The target was a DUF427 domain-containing protein from Actinomycetota: MTKAVFDGVVLAESDDVKVVEGMTYFPLESLTEGVLLDSPTTSRCVWKGKARYWHVQGKSEIATDAAFAYEKPWPLARRLVSDRVAFWQGVEVVED

The starting binder was a nanobody (VHH): QVQLQESGGGLVQPGGSLRLSCAASGFTFSDYAMSWVRQAPGEGREWVSSIASSGSITYYADSVKGRFTIARDNVKNTLYLLMDSLKSDDTAVYYCARYDPDDGERSWGQGTQVTVSS

Backbone model:
Amino acid sequence: MTKAVFDGVVLAESDDVKVVEGMTYFPLESLTEGVLLDSPTTSRCVWKGKARYWHVQGKSEIATDAAFAYEKPWPLARRLVSDRVAFWQGVEVVED
Amino acid sequence: QVQLQESGGGLVQPGGSLRLSCAASGFTFSDYAMSWVRQAPGEGREWVSSIASSGSITYYADSVKGRFTIARDNVKNTLYLLMDSLKSDDTAVYYCARYDPDDGERSWGQGTQVTVSS
């Protein structure tokens, strides 16, 4: 069982994660409700496509742009990142 | 028992302003980030703004950025939303919200109605 945790909040918990380039991707259905806050930030990856970002809700703090997803991944990435969210920048990923 | 009570809503014309308040009790208010969330008729709840526990960091949905200001008073245990340049699209019930880490849901009050009409 893999968890993403930020500031005392369990953001996602799943046995079905994918690790791509050192980032752990959680299924969308494993997200805790209401932990992703809209952000205008995007980025582009040369083989995964365009990433969309969210701020992440903690107990006392909010982590800027700490979650991202590839909503329309290019063909090479589809099996790895489709319908998944990854976390970085202060979010801990822990395994039981 | 978390208690949140919103007030300050009303009927305003487009371009008008309102100041919403949320009185908090039943928890240590200064330990929690707080949010405003709104719900228009027949729609899901939409995140509007959040503020870190200290009040030093604020975040806004794109639809309200530059028009709304979130603030908090940790002495009075009160959250505020100052709304300027109101549009008809801002018509909604506004809720003050706190994330509850024990059950993975948010606590919120009864809400306060904001109606923007010409």
């Amino acid at each position: 069982m893999t968890k993403a945790v930020f500031d005392g909040v369990v953001l996602a918990e799943s046995d079905d994660v994918k690790v791509v380039e050192g980032m752990t991707y959680f299924p969308l259905e494993s997200l805790t409700e209401g932990v992703l806050l809209d952000s205008p930030t995007t980025s582009r990856c040369v083989w995964k496509g365009k990433a969309r970002y969210w701020h992440v809700q903690g107990k006392s703090e909010i982590a800027t742009d700490a979650a991202f997803a590839y909503e329309k991944p290019w063909p090479l990435a589809r099996r790895l990142v489709s319908d998944r969210v990854a976390f970085w920048q202060g979010v801990e990923v822990v395994e039981d | 028992q978390v208690q949140l009570q919103e007030s300050g809503g009303g009927l305003v014309q487009p371009g008008g302003s309102l100041r919403l308040s949320c009185a908090a009790s039943g928890f240590t208010f200064s330990d929690y980030a707080m949010s405003w969330v709104r719900q228009a008729p027949g729609e899901g709840r939409e995140w509007v703004s959040s503020i870190a526990s200290s009040g030093s960091i604020t975040y806004y949905a794109d639809s309200v950025k530059g028009r709304f200001t979130i603030a908090r008073d940790n002495v009075k245990n009160t959250l505020y939303l100052l709304m300027d340049s109101l549009k008809s699209d801002d018509t909604a019930v506004y809720y003050c919200a706190r994330y509850d880490p024990d059950d993975g849901e948010r606590s919120w009050g009864q809400g306060t109605q904001v109606t923007v009409s010409s």

The site consisted mostly of target loops, with a short piece of strand at Val9. The binder's Tyr32 and Ala33 in CDR1, and Ser50, Ser53 and Tyr59 in CDR2, met the target stretch from His55 to Thr64. Framework Trp47 rested on target Leu37 and Asp38, and Tyr99 in CDR3 lay against target Val9, Thr32 and Val35. Numbering is sequential along each chain and follows no antibody scheme.

Variants were ranked one step at a time, each made by swapping residues in the best binder so far, the incumbent, and then compared with it. None was made or assayed, so every structure and binding effect described here is a prediction.

The first step, Ile57 to Arg in CDR2, was predicted to be beneficial for binding. Isoleucine had only grazed target Glu61, whereas the long, polar arginine formed a hydrogen bond with target Thr64. Elsewhere, the binder's Pro101 settled against target Val9. The contacts did not establish whether the gain came from these additions or from removing the isoleucine. Arg57 was carried forward.

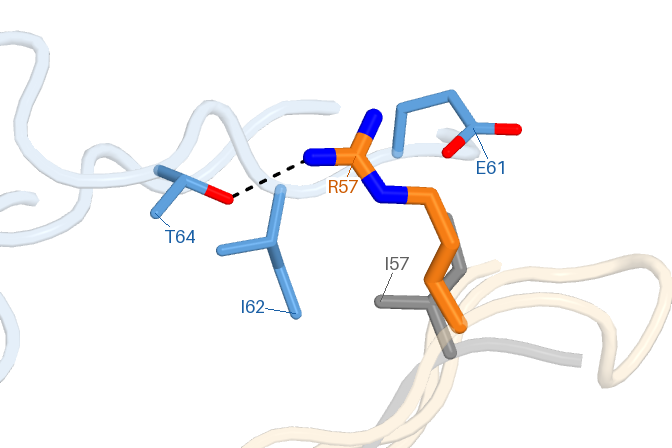
Ile57 to Arg beside target Glu61, Ile62 and Thr64, with the old side chain in gray, the new one in orange and target residues in blue. Here and below, any dashes link polar atoms that lie close in one sampled model; the description keeps to bonds found in a majority of the models.

With Ala33 to Glu and Tyr59 to Asn applied together, modelled binding was greatly reduced. Ala33 had made a main-chain hydrogen bond with target Lys59 and nestled against Ser60, while Tyr59 had engaged target His55, Ile62 and Thr64. The variant could not be placed reliably on the target. Crowding by the glutamate and loss of the aromatic ring were both plausible causes, and neither swap was kept.

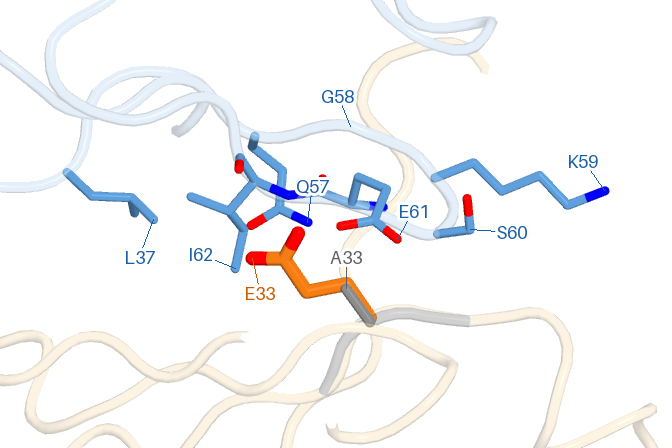
Ala33 to Glu, laid onto the earlier design's pose, with target Leu37 and Gln57 through Ile62.

Versus the incumbent, Tyr32 to Phe in CDR1 was expected to bind about equally well. Either ring lay against target Lys59, a residue whose long hydrocarbon stem can suit an aromatic face. The hydroxyl therefore seemed to add little, and the incumbent stayed as it was.

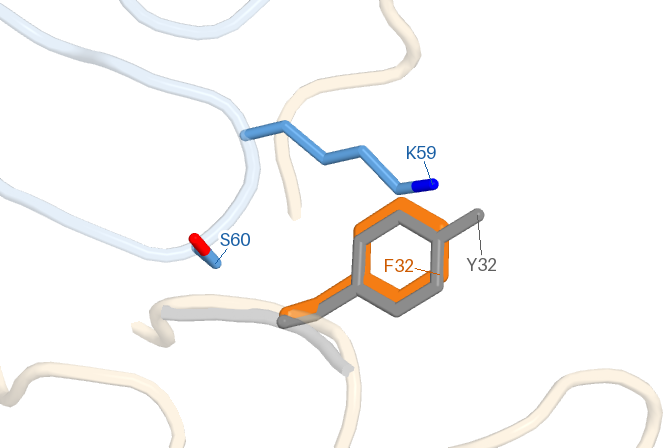
Tyr32 to Phe beside target Lys59 and Ser60.

The CDR2 pair Ser53 to Leu and Tyr59 to Leu was computed to be detrimental. Leu53 preserved the packing and main-chain pairing with target Ser60, but lacked the serine's additional hydrogen bond to that backbone. Leu59 still covered target His55 and Ile62, but gave up the bonds to the Ile62 backbone and Thr64. The binder's Ala52 gained contact with target Glu61. Packing apparently could not replace the lost hydroxyls, though the cost could not be divided between the swaps. Both were dropped.

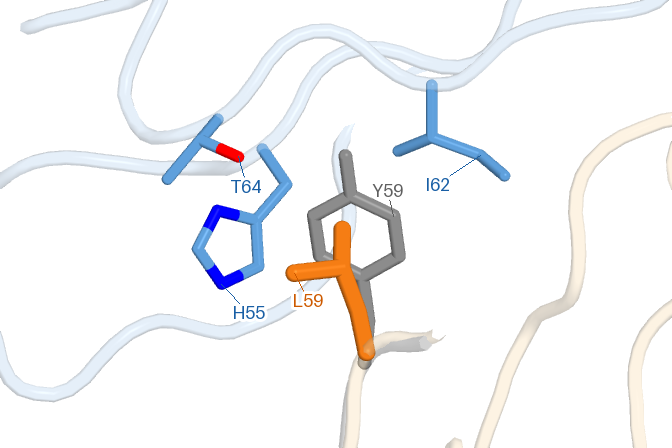
Tyr59 to Leu with target His55, Ile62 and Thr64.

With Ser35 to Thr in CDR1, predicted binding was maintained. Both small alcohols made only glancing contact with target Gln57. The binder's Tyr99 picked up packing against target Thr32, but this brought no clear advantage, and Ser35 remained.

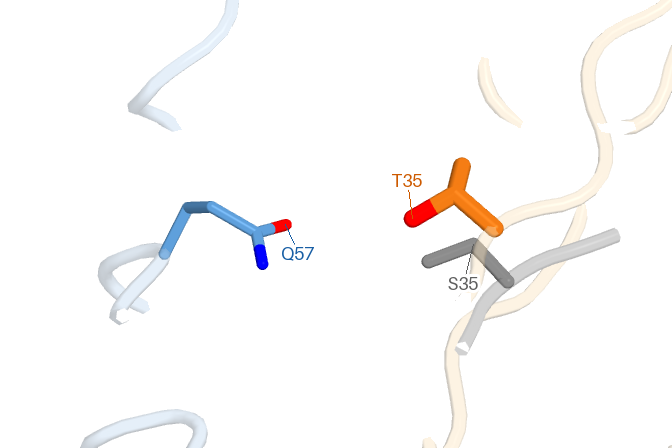
Ser35 to Thr near target Gln57.

Compared with the incumbent, Asp31 to Leu in CDR1 was predicted to bind worse. Both side chains merely brushed target Lys59 and Ser60, while the binder's Pro101 lost its contact with target Val9. The direct contacts explained little. Removing a negative charge near a lysine, or leaving a hydrophobic group with little to cover, may have been unfavorable. Asp31 was retained.

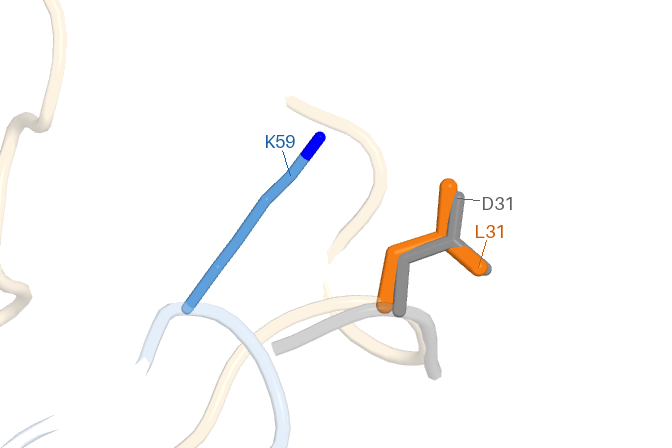
Asp31 to Leu near target Lys59.

For modelled binding, Tyr99 to Leu in CDR3 was neutral. Leucine held on to target Val9 and Gln57 but fell short of Val35, and the binder's Pro101 again parted from target Val9. A smaller hydrophobic side chain seemed adequate for this valine-rich patch, but it did not displace the incumbent.

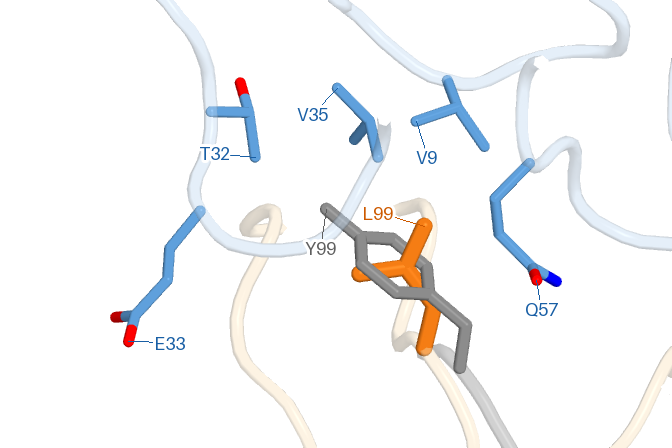
Tyr99 to Leu among target Val9, Thr32, Val35 and Gln57.

With Ala33 to Arg applied alone, binding was expected to fall sharply. The alanine's close fit against target Lys59 and Ser60 gave way to a complex with no dependable arrangement. Main chains must approach closely to share a hydrogen bond, and this probably left too little room for arginine. The swap was rejected.

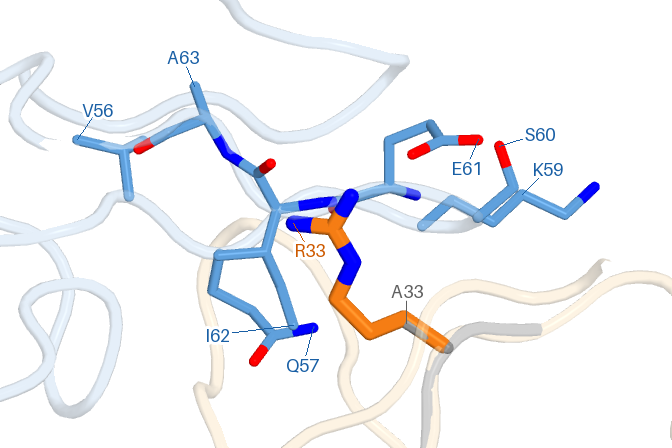
Ala33 to Arg, laid onto the earlier design's pose, with target residues including Gln57, Lys59, Ser60 and Ile62.

Against the incumbent, Ala33 to Ile was computed to bind far worse. Once more, no trustworthy placement replaced the alanine's contacts with target Lys59 and Ser60. Because isoleucine is uncharged, bulk was a likelier common explanation than charge for the results at this position. Ala33 stayed.

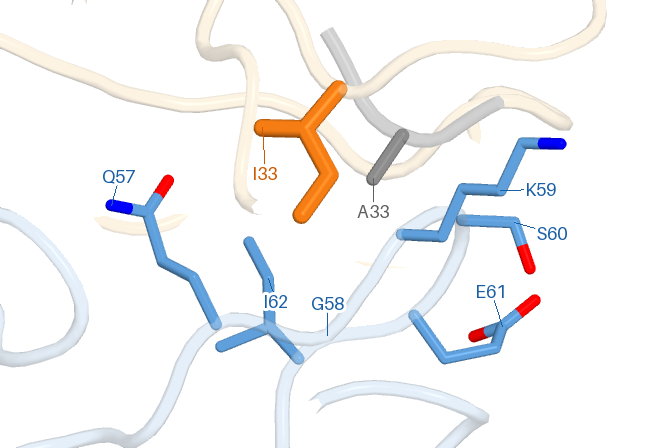
Ala33 to Ile beside target Gln57 through Ile62.

The combination of Tyr99 to Asn and Pro101 to Lys in CDR3 was predicted to be strongly detrimental. The tyrosine had rested on target Val9, Val35 and Gln57, and the proline on target Val9 and Lys59. The variant's position was too uncertain for new contacts to be read. A small amide may have suited the valines poorly, or the added lysine may have been repelled by the target's own. Neither swap was adopted.

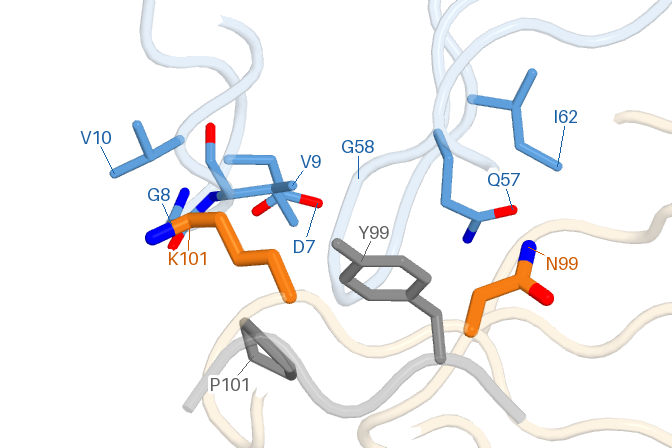
Tyr99 to Asn and Pro101 to Lys, laid onto the earlier design's pose, with target Asp7 through Val10, Gln57, Gly58 and Ile62.

With Ala52 to Ser in CDR2 and Tyr99 to Arg in CDR3, computed binding was much reduced. Ala52 had only skimmed target Ser60 and Glu61, whereas Tyr99 had lain against target Val9, Val35 and Gln57. No well-defined complex emerged for the variant. Placing a charge against the valines was a reasonable suspect, but the serine was never tried alone and could not be cleared. The incumbent stood.

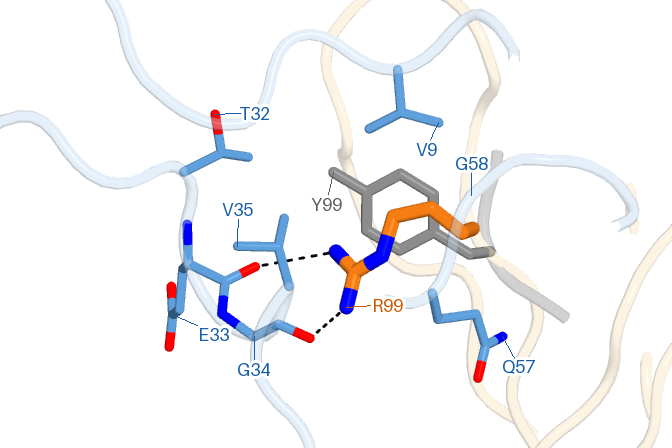
Tyr99 to Arg with target Val9, Thr32 through Val35, Gln57 and Gly58.

Relative to the incumbent, Ser35 to Tyr was expected to bind worse. The ring pressed against target Gln57, which the serine had hardly reached, and the binder's Ser50 gained a hydrogen bond to the same residue. In exchange, the binder's Tyr99 lost target Gln57 and its Pro101 lost target Val9. The large side chain appeared to make its contact at the expense of CDR3, and it was not kept.

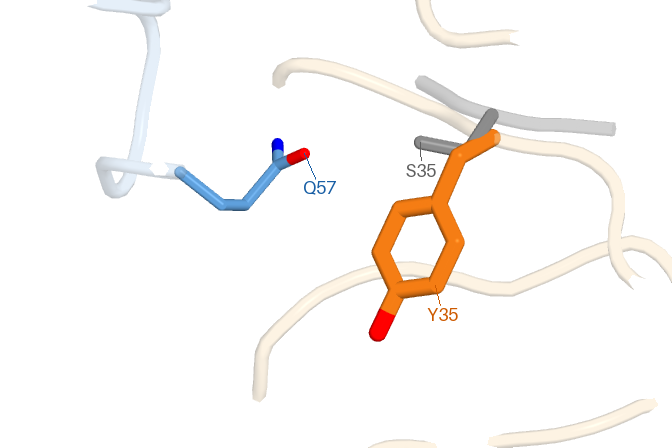
Ser35 to Tyr near target Gln57.

Arg57 to Tyr was predicted to be neutral for binding. The hydrogen bond to target Thr64 disappeared, and the tyrosine made only slight contact with target Glu61, much as the starting isoleucine had. That bond was thus unlikely to be the whole reason for arginine's earlier advantage, and the contacts left the preference at this position unexplained. Arg57 remained.

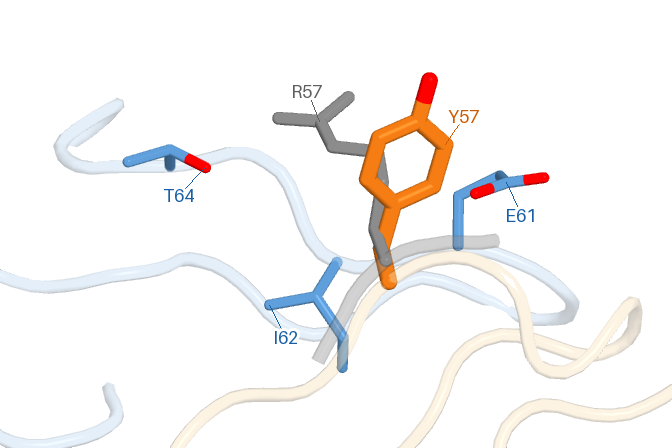
Arg57 to Tyr beside target Glu61, Ile62 and Thr64.

With Pro101 to Trp applied, modelled binding was reduced. Tryptophan met the same target residues as proline, Val9 and Lys59, so a change of partners did not account for the decline. Proline's compact ring restricts the backbone and may have helped to shape CDR3 in a way the bulky indole could not. The proline was kept.

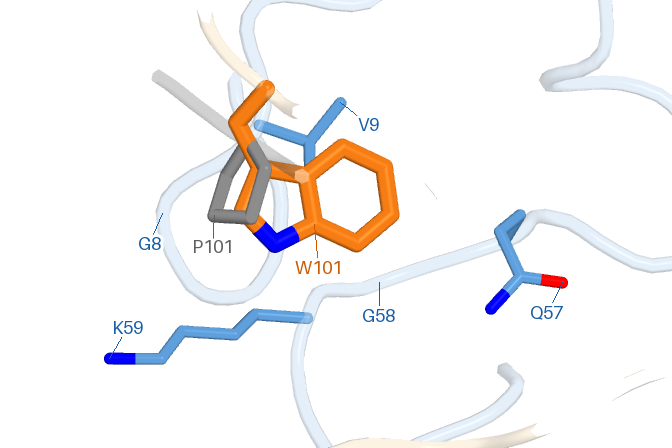
Pro101 to Trp with target Gly8, Val9 and Gln57 through Lys59.

Versus the incumbent, Gly104 to Asn in CDR3 was predicted to bind better. Glycine, lacking a side chain, had scarcely reached target Thr32. Asparagine formed hydrogen bonds with that threonine and with the backbone of target Val10, and also lay against Val10. A short amide can both donate and accept hydrogen bonds, which probably suited this meeting of strand and loop. Although the binder's Pro101 lost contact with target Val9, Asn104 joined Arg57 in the new incumbent.

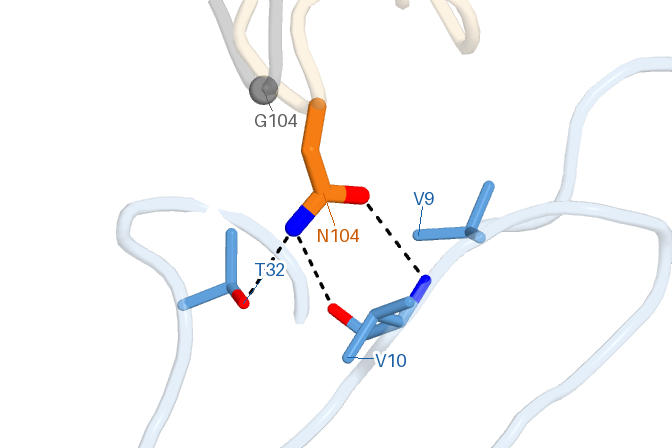
Gly104 to Asn beside target Val9, Val10 and Thr32.

Taken together, Ala33 to Ile and Ser53 to Trp were computed to be severely detrimental. The small original residues had hydrogen-bonded to the target backbone at Lys59 and Ser60, and the enlarged variant had no reliable bound geometry. Ile33 had already been very costly on its own, so the step said little about Trp53. Both swaps were discarded.

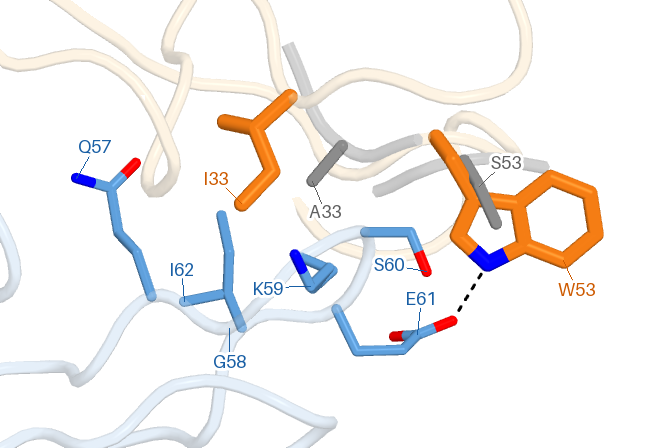
Ala33 to Ile and Ser53 to Trp along target Gln57 through Ile62.

With Tyr32 to Ala and Tyr59 to Ile in place, expected binding dropped steeply. Ala32 only brushed target Lys59 and Ser60, where the ring had leaned on the lysine. Ile59 retained packing against target His55 and Ile62, but not the hydrogen bonds to Ile62 and Thr64. The binder's Arg57 gained packing and a backbone hydrogen bond at target Ile62, while its Ser50 lost that residue and its Asn104 lost target Val10. The disturbance seemed to spread across the interface and could not be assigned to one swap. Neither was carried forward.

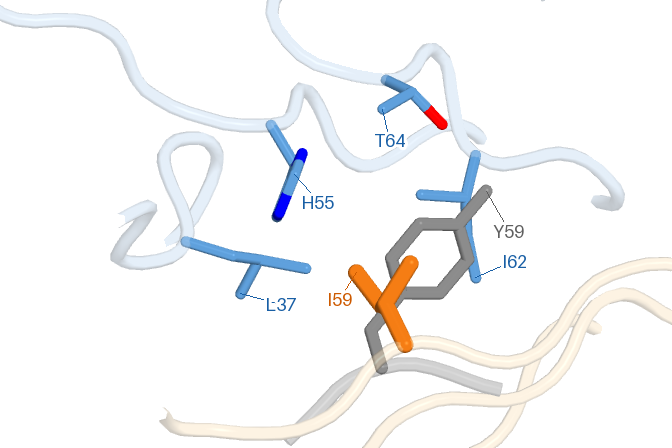
Tyr59 to Ile with target Leu37, His55, Ile62 and Thr64.

Compared with the incumbent, the CDR3 pair Tyr99 to Phe and Arg106 to Leu was predicted to bind better. In the incumbent, Tyr99 had packed against target Val9 and Gln57; phenylalanine kept these and added Thr32 and Val35. Leu106 had no lasting contact with the target, but the salt bridge from Arg106 to target Glu33 passed to the binder's framework Arg45. A ring without a hydroxyl may have sat more comfortably among the valines, although neither swap was examined alone. Both were carried forward.

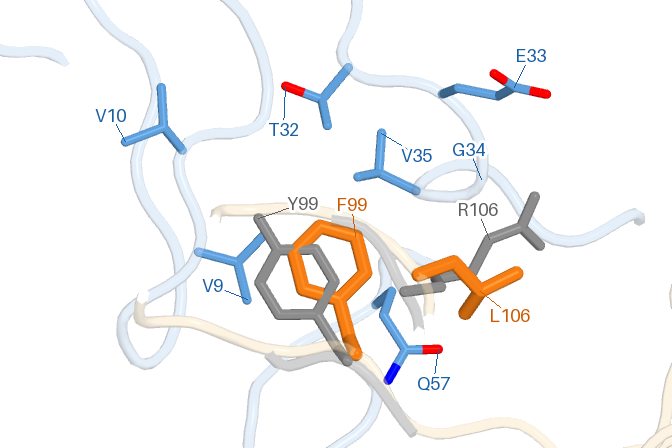
Tyr99 to Phe and Arg106 to Leu with target Val9, Val10, Thr32 through Val35 and Gln57.

For computed binding, Tyr59 to Ser was highly detrimental. Serine hardly reached target His55 and Ile62, and the hydrogen bonds to the Ile62 backbone and Thr64 vanished, as did the salt bridge between the binder's Arg45 and target Glu33. A hydroxyl alone was apparently insufficient without the ring to provide packing and carry it to its partners. Tyr59 was retained.

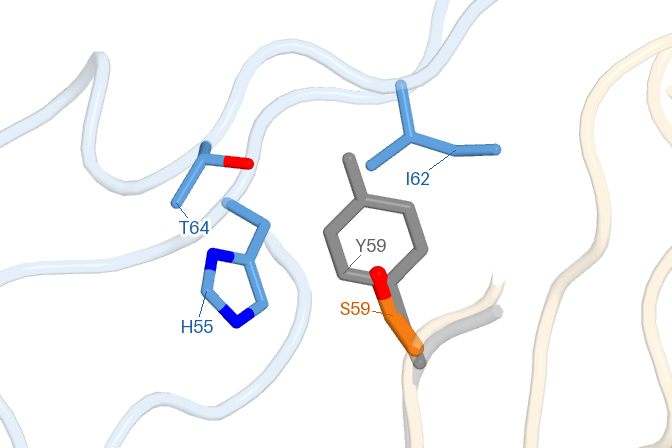
Tyr59 to Ser with target His55, Ile62 and Thr64.

The best design of the series combined Ile57 to Arg, Tyr99 to Phe, Gly104 to Asn and Arg106 to Leu. Its interface was modelled with confidence, and it was predicted to bind far better than the starting nanobody.

Its sequence was: QVQLQESGGGLVQPGGSLRLSCAASGFTFSDYAMSWVRQAPGEGREWVSSIASSGSRTYYADSVKGRFTIARDNVKNTLYLLMDSLKSDDTAVYYCARFDPDDNELSWGQGTQVTVSS

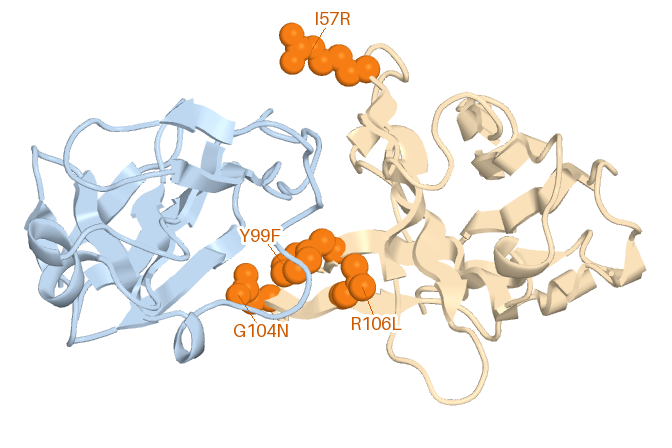
The whole final complex, with the target in pale blue, the binder in pale orange and side chains that differ from the start as orange spheres.

The predictions favored, above all, a close fit to the target stretch from His55 to Thr64. This called for a small residue at binder position 33, where alanine allowed main-chain pairing with target Lys59, and for tyrosine at binder position 59, whose ring and hydroxyl both had partners. The binder's Ser53 bonded to the same stretch, though its replacements were only tried in pairs. Either Tyr or Phe served at binder position 32, and Arg or Tyr at 57.

In CDR3, the predictions favored a hydrophobic side chain at 99 facing target Val9 and Val35. Tyr and Leu were comparable, and Phe did best in company with Leu106. They also favored proline at 101 and asparagine at 104, the latter linking target Val10 and Thr32. The framework completed the interface, with Trp47 on target Leu37 and Asp38, Asp62 on target Pro40, and Arg45 paired with target Glu33.

The binder changes most clearly disfavored were added bulk at 33 and loss of the tyrosine at 59, followed by a large aromatic at 35 or 101 and leucine in place of Asp31. Asn and Arg at 99 were also suspect, though seen only alongside other swaps. Added contact improved predicted binding only where the close backbone approach and the main existing packing survived it.